The surface covered by this nanobody was mostly helical, with a hydrophobic patch bordered by charged side chains and a short loop. It belonged to the UPF0147 protein DRN81_01640 from Thermoproteota.

Target sequence: METEEKFKEELDRARQILIKIIRDTSVPRNIRRAATDALAALNEEKRTPGVRASTAISYLNEIINDINMPFSTRSQILMCIGVLEQVKD

Starting nanobody: QVQLVESGGGLVQPGGSLRLSCAASGRGSLSGTMNWVRQPPGKGLEWVSGIFDYENFQTYADSVEGRFTIIRDNDKKMVYLQMTSLKTEDTAVYYCAKGVGRGGRFSGDYEGQGTQVTVSS

Here is the predicted structure of the unmutated complex.
Amino acid sequence: METEEKFKEELDRARQILIKIIRDTSVPRNIRRAATDALAALNEEKRTPGVRASTAISYLNEIINDINMPFSTRSQILMCIGVLEQVKD
Amino acid sequence: QVQLVESGGGLVQPGGSLRLSCAASGRGSLSGTMNWVRQPPGKGLEWVSGIFDYENFQTYADSVEGRFTIIRDNDKKMVYLQMTSLKTEDTAVYYCAKGVGRGGRFSGDYEGQGTQVTVSS
């Protein structure tokens, strides 16, 4: 994504959180897949930052209450959602 | 107008390897999120792999993870798909494309002719 993007800091912070989750093989596969889909949504260049953020949030909300989610991973996802909720356009 | 050109396909035995190449032509660009997608005979388009600009982070469909590697070479202005341990179900026309793969589906544009990969004993 170009460095001139209005919400660059928020989107990059969200991307960083998602990548850490995806790379953590102790995280269940369905959760890592949702994080991958969220990351893909954040990089959909044909959509506005707000639409990308809301789409990513919807993937994360689908798995936020998964009983197999590690406690630290839930915290990371909640932080990611909080950052993405600031992306409004 | 064709702005992405795929090559490197062919006929290969199961268990074999191939490397597909994607080059930009004309005003085409390999910057941004790049993907490989494929169309098996008689089926719809299937997302295979993506590489994001952010950290060149690579993603793969479950069916190919561990067997395929997506590579971006900025110096040569090429994107590759290194395929190993090929199976008959990998038979398809392969395209490189801009866009995103989510939930195993692809949303984006592909404009090339693709390159045929046939895995047959």

Every structure and effect on binding described here was computed rather than measured. Residues are numbered sequentially along each chain, without an antibody scheme, and all changes were in the binder.

The first variant combined F52S and F57Q. Binder F52 had rested on target L39, A40 and N43, and F57 on target I19, I22, R23 and L39. With these changes, predicted binding weakened sharply. No reliable pose emerged, plausibly because two polar side chains could not replace the rings covering the hydrophobic patch.

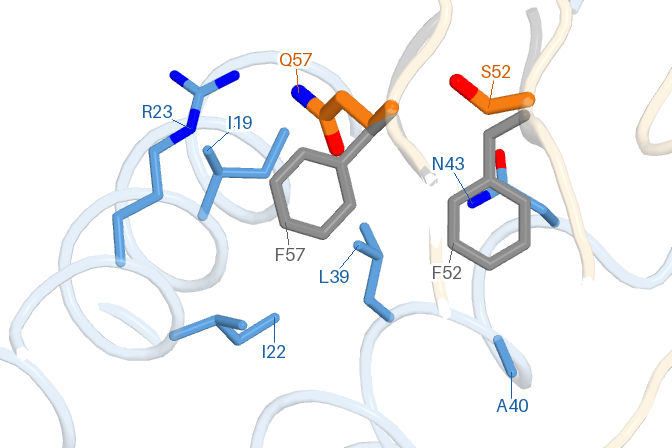
F52S and F57Q overlaid on the earlier pose near target I19, L39 and A40, with old side chains gray, new ones orange and target residues blue. The close-ups each come from a single predicted structure, whose polar contacts are dashed; the text follows the consensus of the predictions, so the two can differ.

G32R and T33L enlarged two residues that had only grazed the target, G32 at E45 and T33 at N43 and E45. The pair was predicted to be strongly affinity-reducing. The binder could not be placed with confidence, and the sparse original contacts did not explain why.

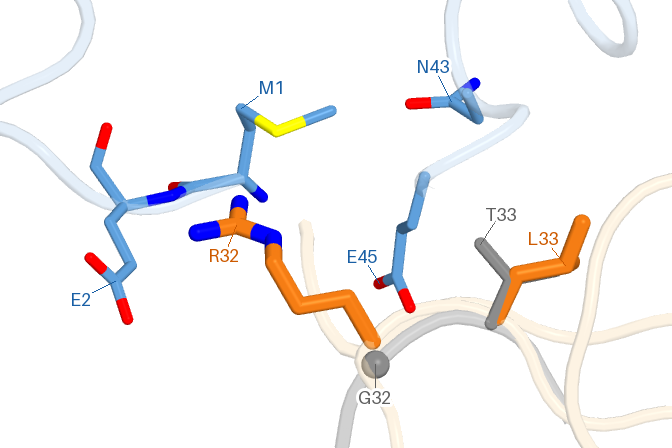
G32R and T33L overlaid on the earlier pose near target N43 and E45.

Next came F57Y and V100Y. Binder F57 had occupied the patch around target I19 and L39, while V100 lay against target A40 and E44. Against the starting design, modelled binding was far worse. The pose was uncertain; either a buried hydroxyl or the extra bulk at position 100 might have disturbed the fit.

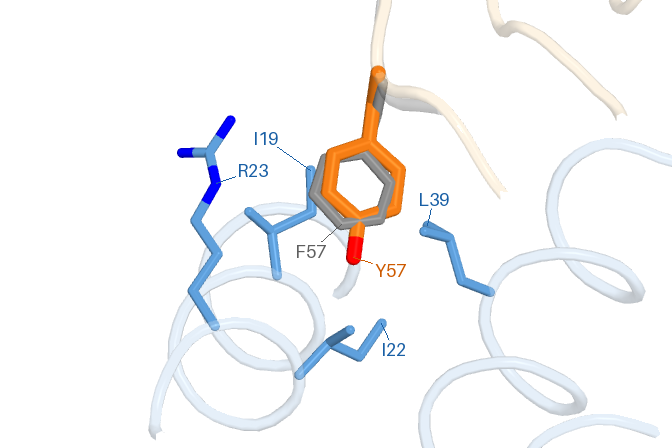
F57Y overlaid on the earlier pose among target I19, I22, R23 and L39.

Y54W and S107Q replaced a tyrosine lying on target D12, R15 and I19 and a serine that brushed target E44. They greatly destabilized the predicted complex. No dependable arrangement was found. Tryptophan may have been too large for the site, although its effect was not isolated.

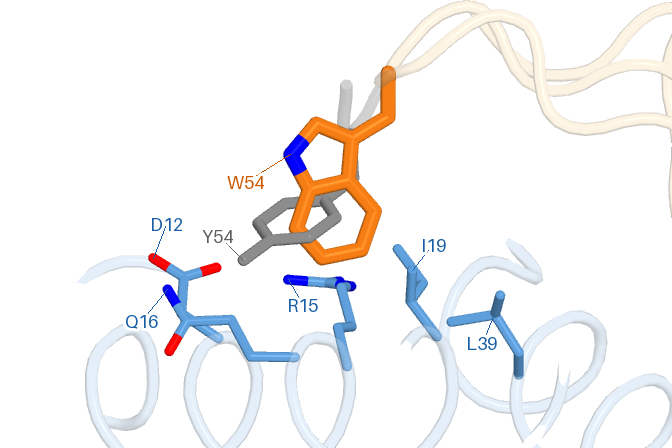
Y54W beside target D12, R15, Q16 and I19.

D53S and Q58P altered two residues with no lasting target contact. Applied to the starting design, they were predicted to favor binding, and this variant became the current lead. Neither new residue engaged the target steadily, so contacts did not explain the gain. Proline restricts the backbone and might have steadied neighboring binder F57.

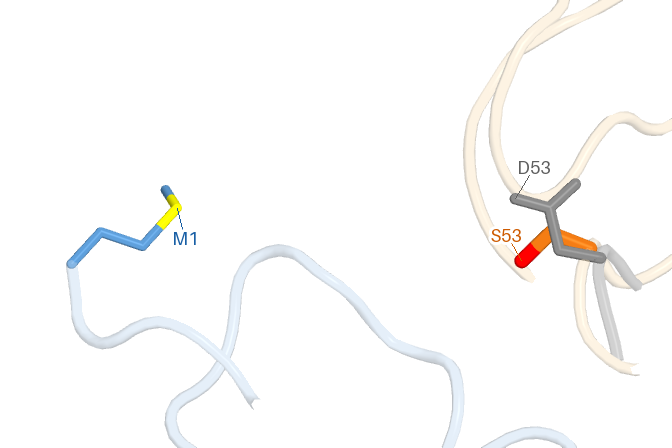
D53S shown with target M1.

On that background, E55F was paired with V100Y. Binder E55 had skimmed target Q16 and I19, and V100 had sat on target A40 and E44. With both changes, expected binding fell steeply, and no trustworthy pose remained. The recurrence of V100Y cast suspicion on a large ring there, without separating it from its partners.

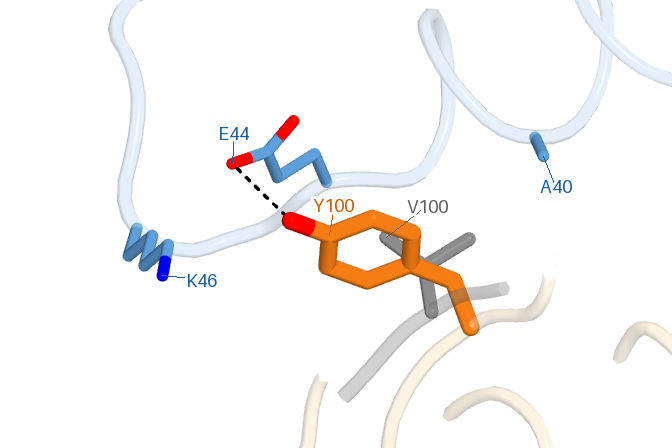
V100Y beside target A40, E44 and K46.

R102I and G103R moved an arginine one place along the binder. R102 had contacted target D37, A40, A41 and Y59, hydrogen bonding to Y59 and forming a salt bridge with E44, but lay near the target's positive R47. G103 had made a backbone hydrogen bond to target D37. The pair was computed to be affinity-enhancing and joined the current lead.

Binder I102 preserved the packing, while R103 kept the backbone bond, leaned on target Y59 and formed salt bridges with target D37 and E62. The positive charge probably suited this acidic pair better than a site beside another arginine.

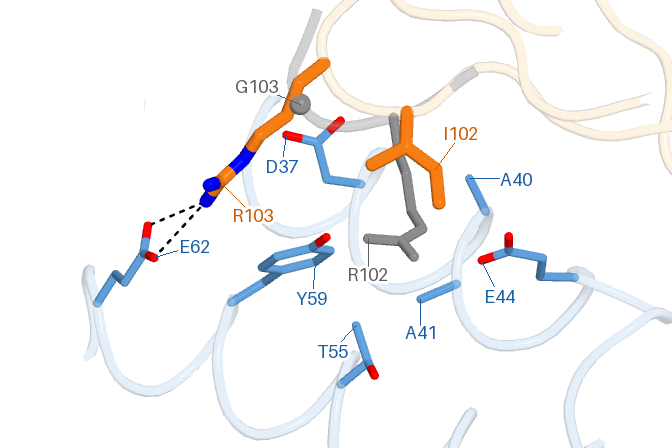
R102I and G103R among target D37, A40, A41, E44, Y59 and E62.

S53D restored the original aspartate at a position without steady contact, and G101Y replaced a glycine that just reached target A40. Relative to the current lead, predicted binding was better, and both were carried forward. D53 still made no steady contact, Y101 only grazed target A40, and binder T59 lost its packing on target T36. The contacts left the gain unexplained, though replacing glycine may have stiffened the loop.

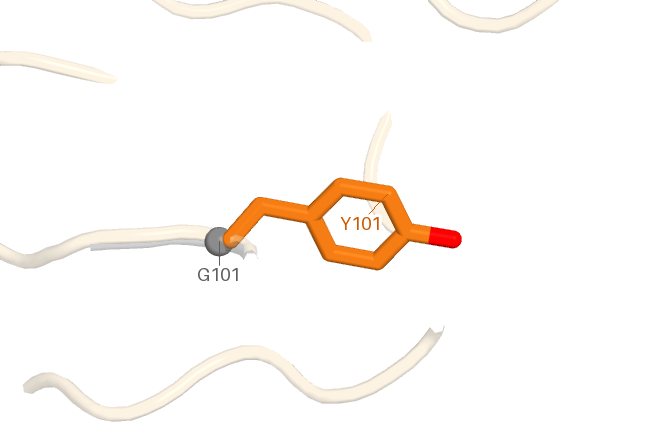
G101Y, with no target residue near enough to be drawn.

S29N and F52N followed. Binder S29 had no regular partner, whereas F52 covered target L39, A40 and N43. The changes severely destabilized the modelled complex, leaving no convincing pose. As with serine earlier, a small polar residue at position 52 probably left nonpolar surface uncovered.

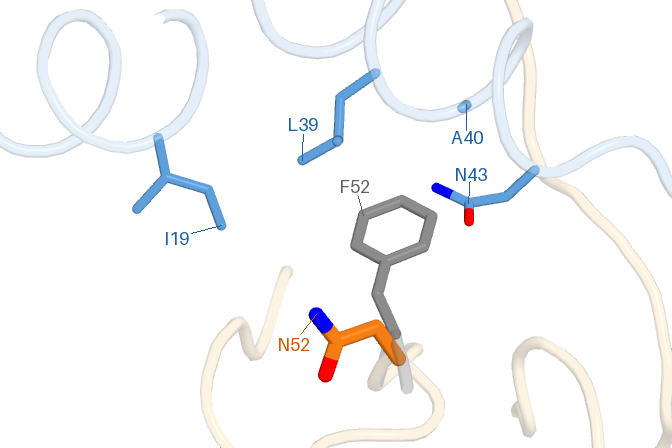
F52N overlaid on the earlier pose near target L39, A40 and N43.

G32K was combined with E55F. Binder G32 had scarcely met target E45, while E55 now lay on target I19 and formed a salt bridge with R23. Applied to the current lead, the pair strongly disfavored predicted binding. K32 gained packing and a backbone hydrogen bond with target E45, and F55 touched target Q16 and I19. However, the salt bridge vanished, binder Y54 left target I19, and binder V100 left target N43. These losses apparently outweighed the additions.

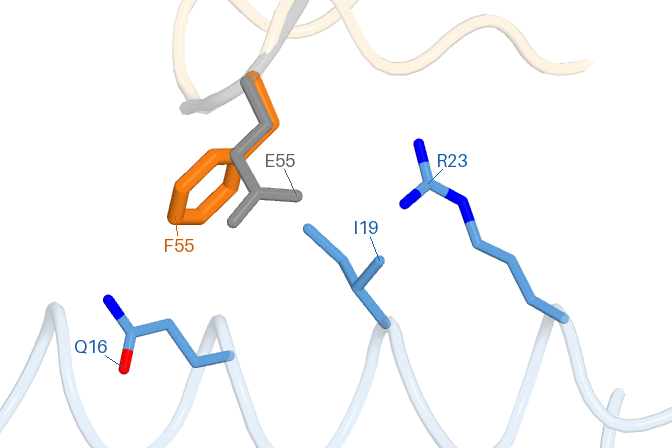
E55F beside target Q16, I19 and R23.

D53F and E55K removed two acids, the first without a steady partner and the second engaged with target I19 and R23. With these changes, computed binding weakened greatly. Neither new residue held the target. Binder V100 also lost target N43 and E44, and R103 lost its salt bridge to target D37. Repulsion between the lysine and target R23 may have shifted the binder.

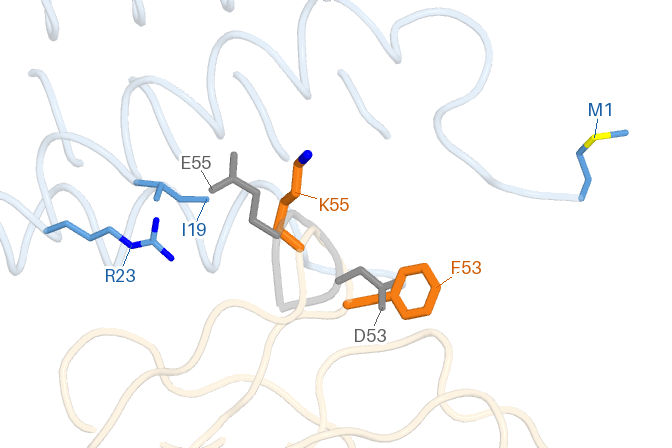
D53F and E55K shown with target M1, I19 and R23.

F57L and R103A shortened two side chains. F57 had spanned target I19, I22, R23 and L39, and R103 had bridged target D37 and E62. The variant was predicted to reduce affinity substantially. Leucine reached only target I22 and R23; alanine kept the backbone bond and contact with target Y59 but neither salt bridge. Binder F52 and Y54 also lost some packing, and a new backbone hydrogen bond between binder E55 and target R23 seemed insufficient compensation.

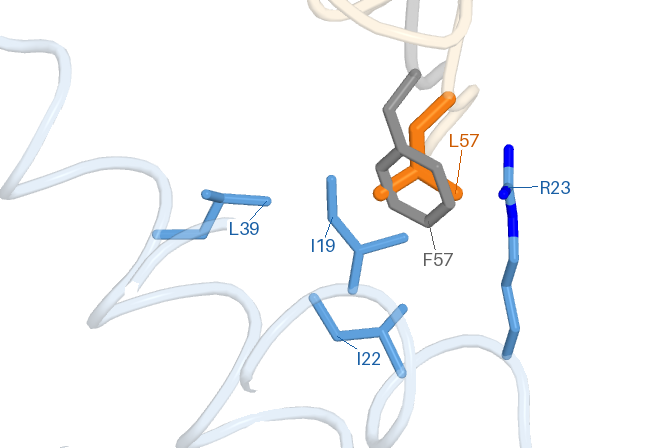
F57L among target I19, I22, R23 and L39.

Y54K came with V100Y. Binder Y54 had stretched across target D12, R15, Q16 and I19, and V100 across target A40, N43 and E44. Compared with the current lead, expected binding was much worse. K54 retained only target R15, although Y100 hydrogen bonded to the backbone of target N43 and E45. Packing shifted elsewhere, and the salt bridges from binder E55 to target R23 and binder R103 to target D37 disappeared. The new bonds likely came at the expense of the wider fit.

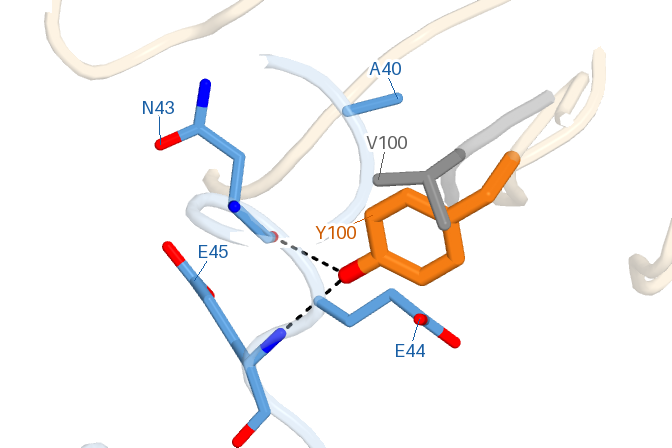
V100Y beside target A40, N43, E44 and E45.

Y54F removed the hydroxyl from that same ring, and I102R replaced the isoleucine on target A40, A41 and Y59. Together they left the predicted stability of the complex about unchanged, and the current lead stayed. F54 kept the tyrosine's contacts, suggesting that the ring mattered more than its hydroxyl. R102 regained its bonds to target E44 and Y59, perhaps offset by repulsion from target R47.

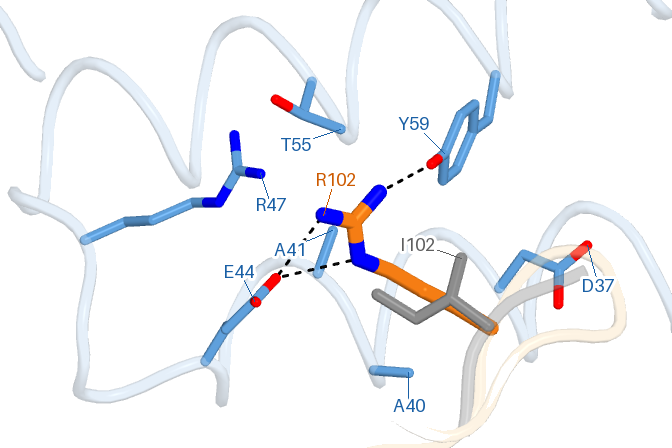
I102R among target D37, E44, R47 and Y59.

I102R was then paired with R103S, changing both the isoleucine on target A40, A41 and Y59 and the arginine bridging target D37 and E62. In the current lead, this heavily disfavored modelled binding. R102 again paired with target E44 near R47. S103 kept the backbone bond and hydrogen bonded to target Y59, but lacked the salt bridges. Since I102R had been tolerated alongside Y54F, losing R103 was the likelier cause.

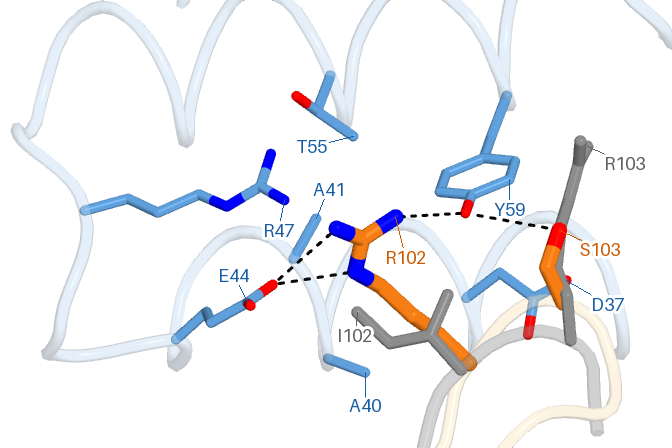
I102R and R103S among target D37, E44, R47 and Y59.

Another variant joined F57V to I102R, replacing the ring on target I19, I22, R23 and L39 and the isoleucine on target A40, A41 and Y59. With these changes, predicted binding weakened. R102 bonded to target E44 and Y59 as before, but V57 touched only target I19. Valine was probably too short to span the patch.

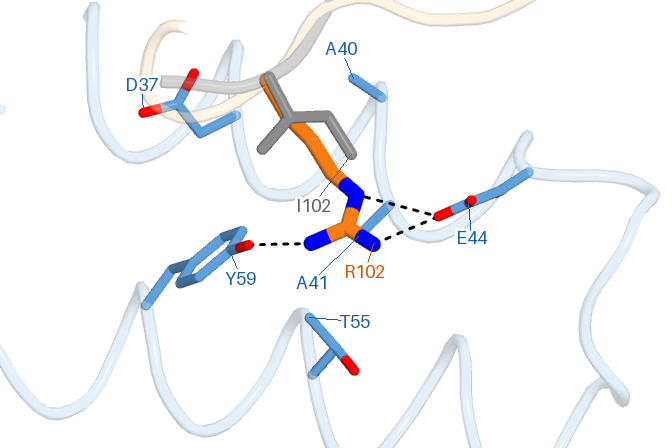
I102R beside target D37, A40, E44 and Y59.

F57L and D109W replaced the same ring and an aspartate that formed a salt bridge with target K46. They were predicted to destabilize the complex markedly. No reliable pose was available to inspect, but reduced hydrophobic coverage and the loss of a charge pair could both have contributed.

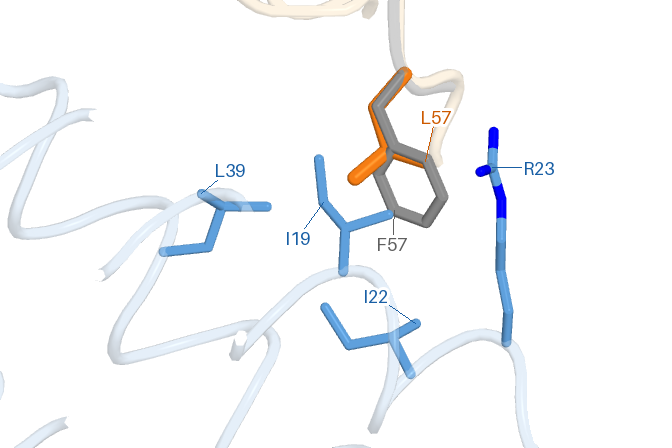
F57L overlaid on the earlier pose among target I19, I22, R23 and L39.

The best design overall carried Q58P, G101Y, R102I and G103R, with position 53 back at aspartate. Its predicted binding was far better than that of the starting nanobody, and its interface was modelled with confidence.

Final nanobody: QVQLVESGGGLVQPGGSLRLSCAASGRGSLSGTMNWVRQPPGKGLEWVSGIFDYENFPTYADSVEGRFTIIRDNDKKMVYLQMTSLKTEDTAVYYCAKGVYIRGRFSGDYEGQGTQVTVSS

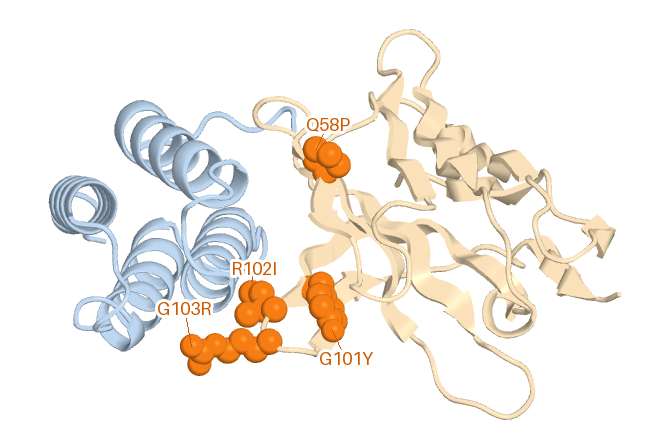
The final complex, with the target pale blue, the binder pale orange and side chains differing from the start as orange spheres.

The predictions favored aromatic cover over the target's hydrophobic patch: binder F52 on target L39 and A40, F57 on target I19, I22 and L39, and tyrosine or perhaps phenylalanine at 54 along target D12, R15, Q16 and I19. Compact hydrophobic residues at binder positions 100 and 102 suited the area around target A40, although arginine seemed tolerable at 102. Around this core, they favored complementary charges: binder E55 with target R23, D62 with target R29 and R33, R103 with target D37 and E62, and D109 with target K46. Binder P58 and Y101 accompanied gains without a clear contact role.

The predictions disfavored variants that shrank F52 or F57, put tyrosine at 57 or 100, put lysine or tryptophan at 54, added a long basic residue at 32, or removed the matching charges at 55, 103 or 109. Because changes always came in pairs, these preferences remained inferences, best supported where the same pattern recurred with different partners.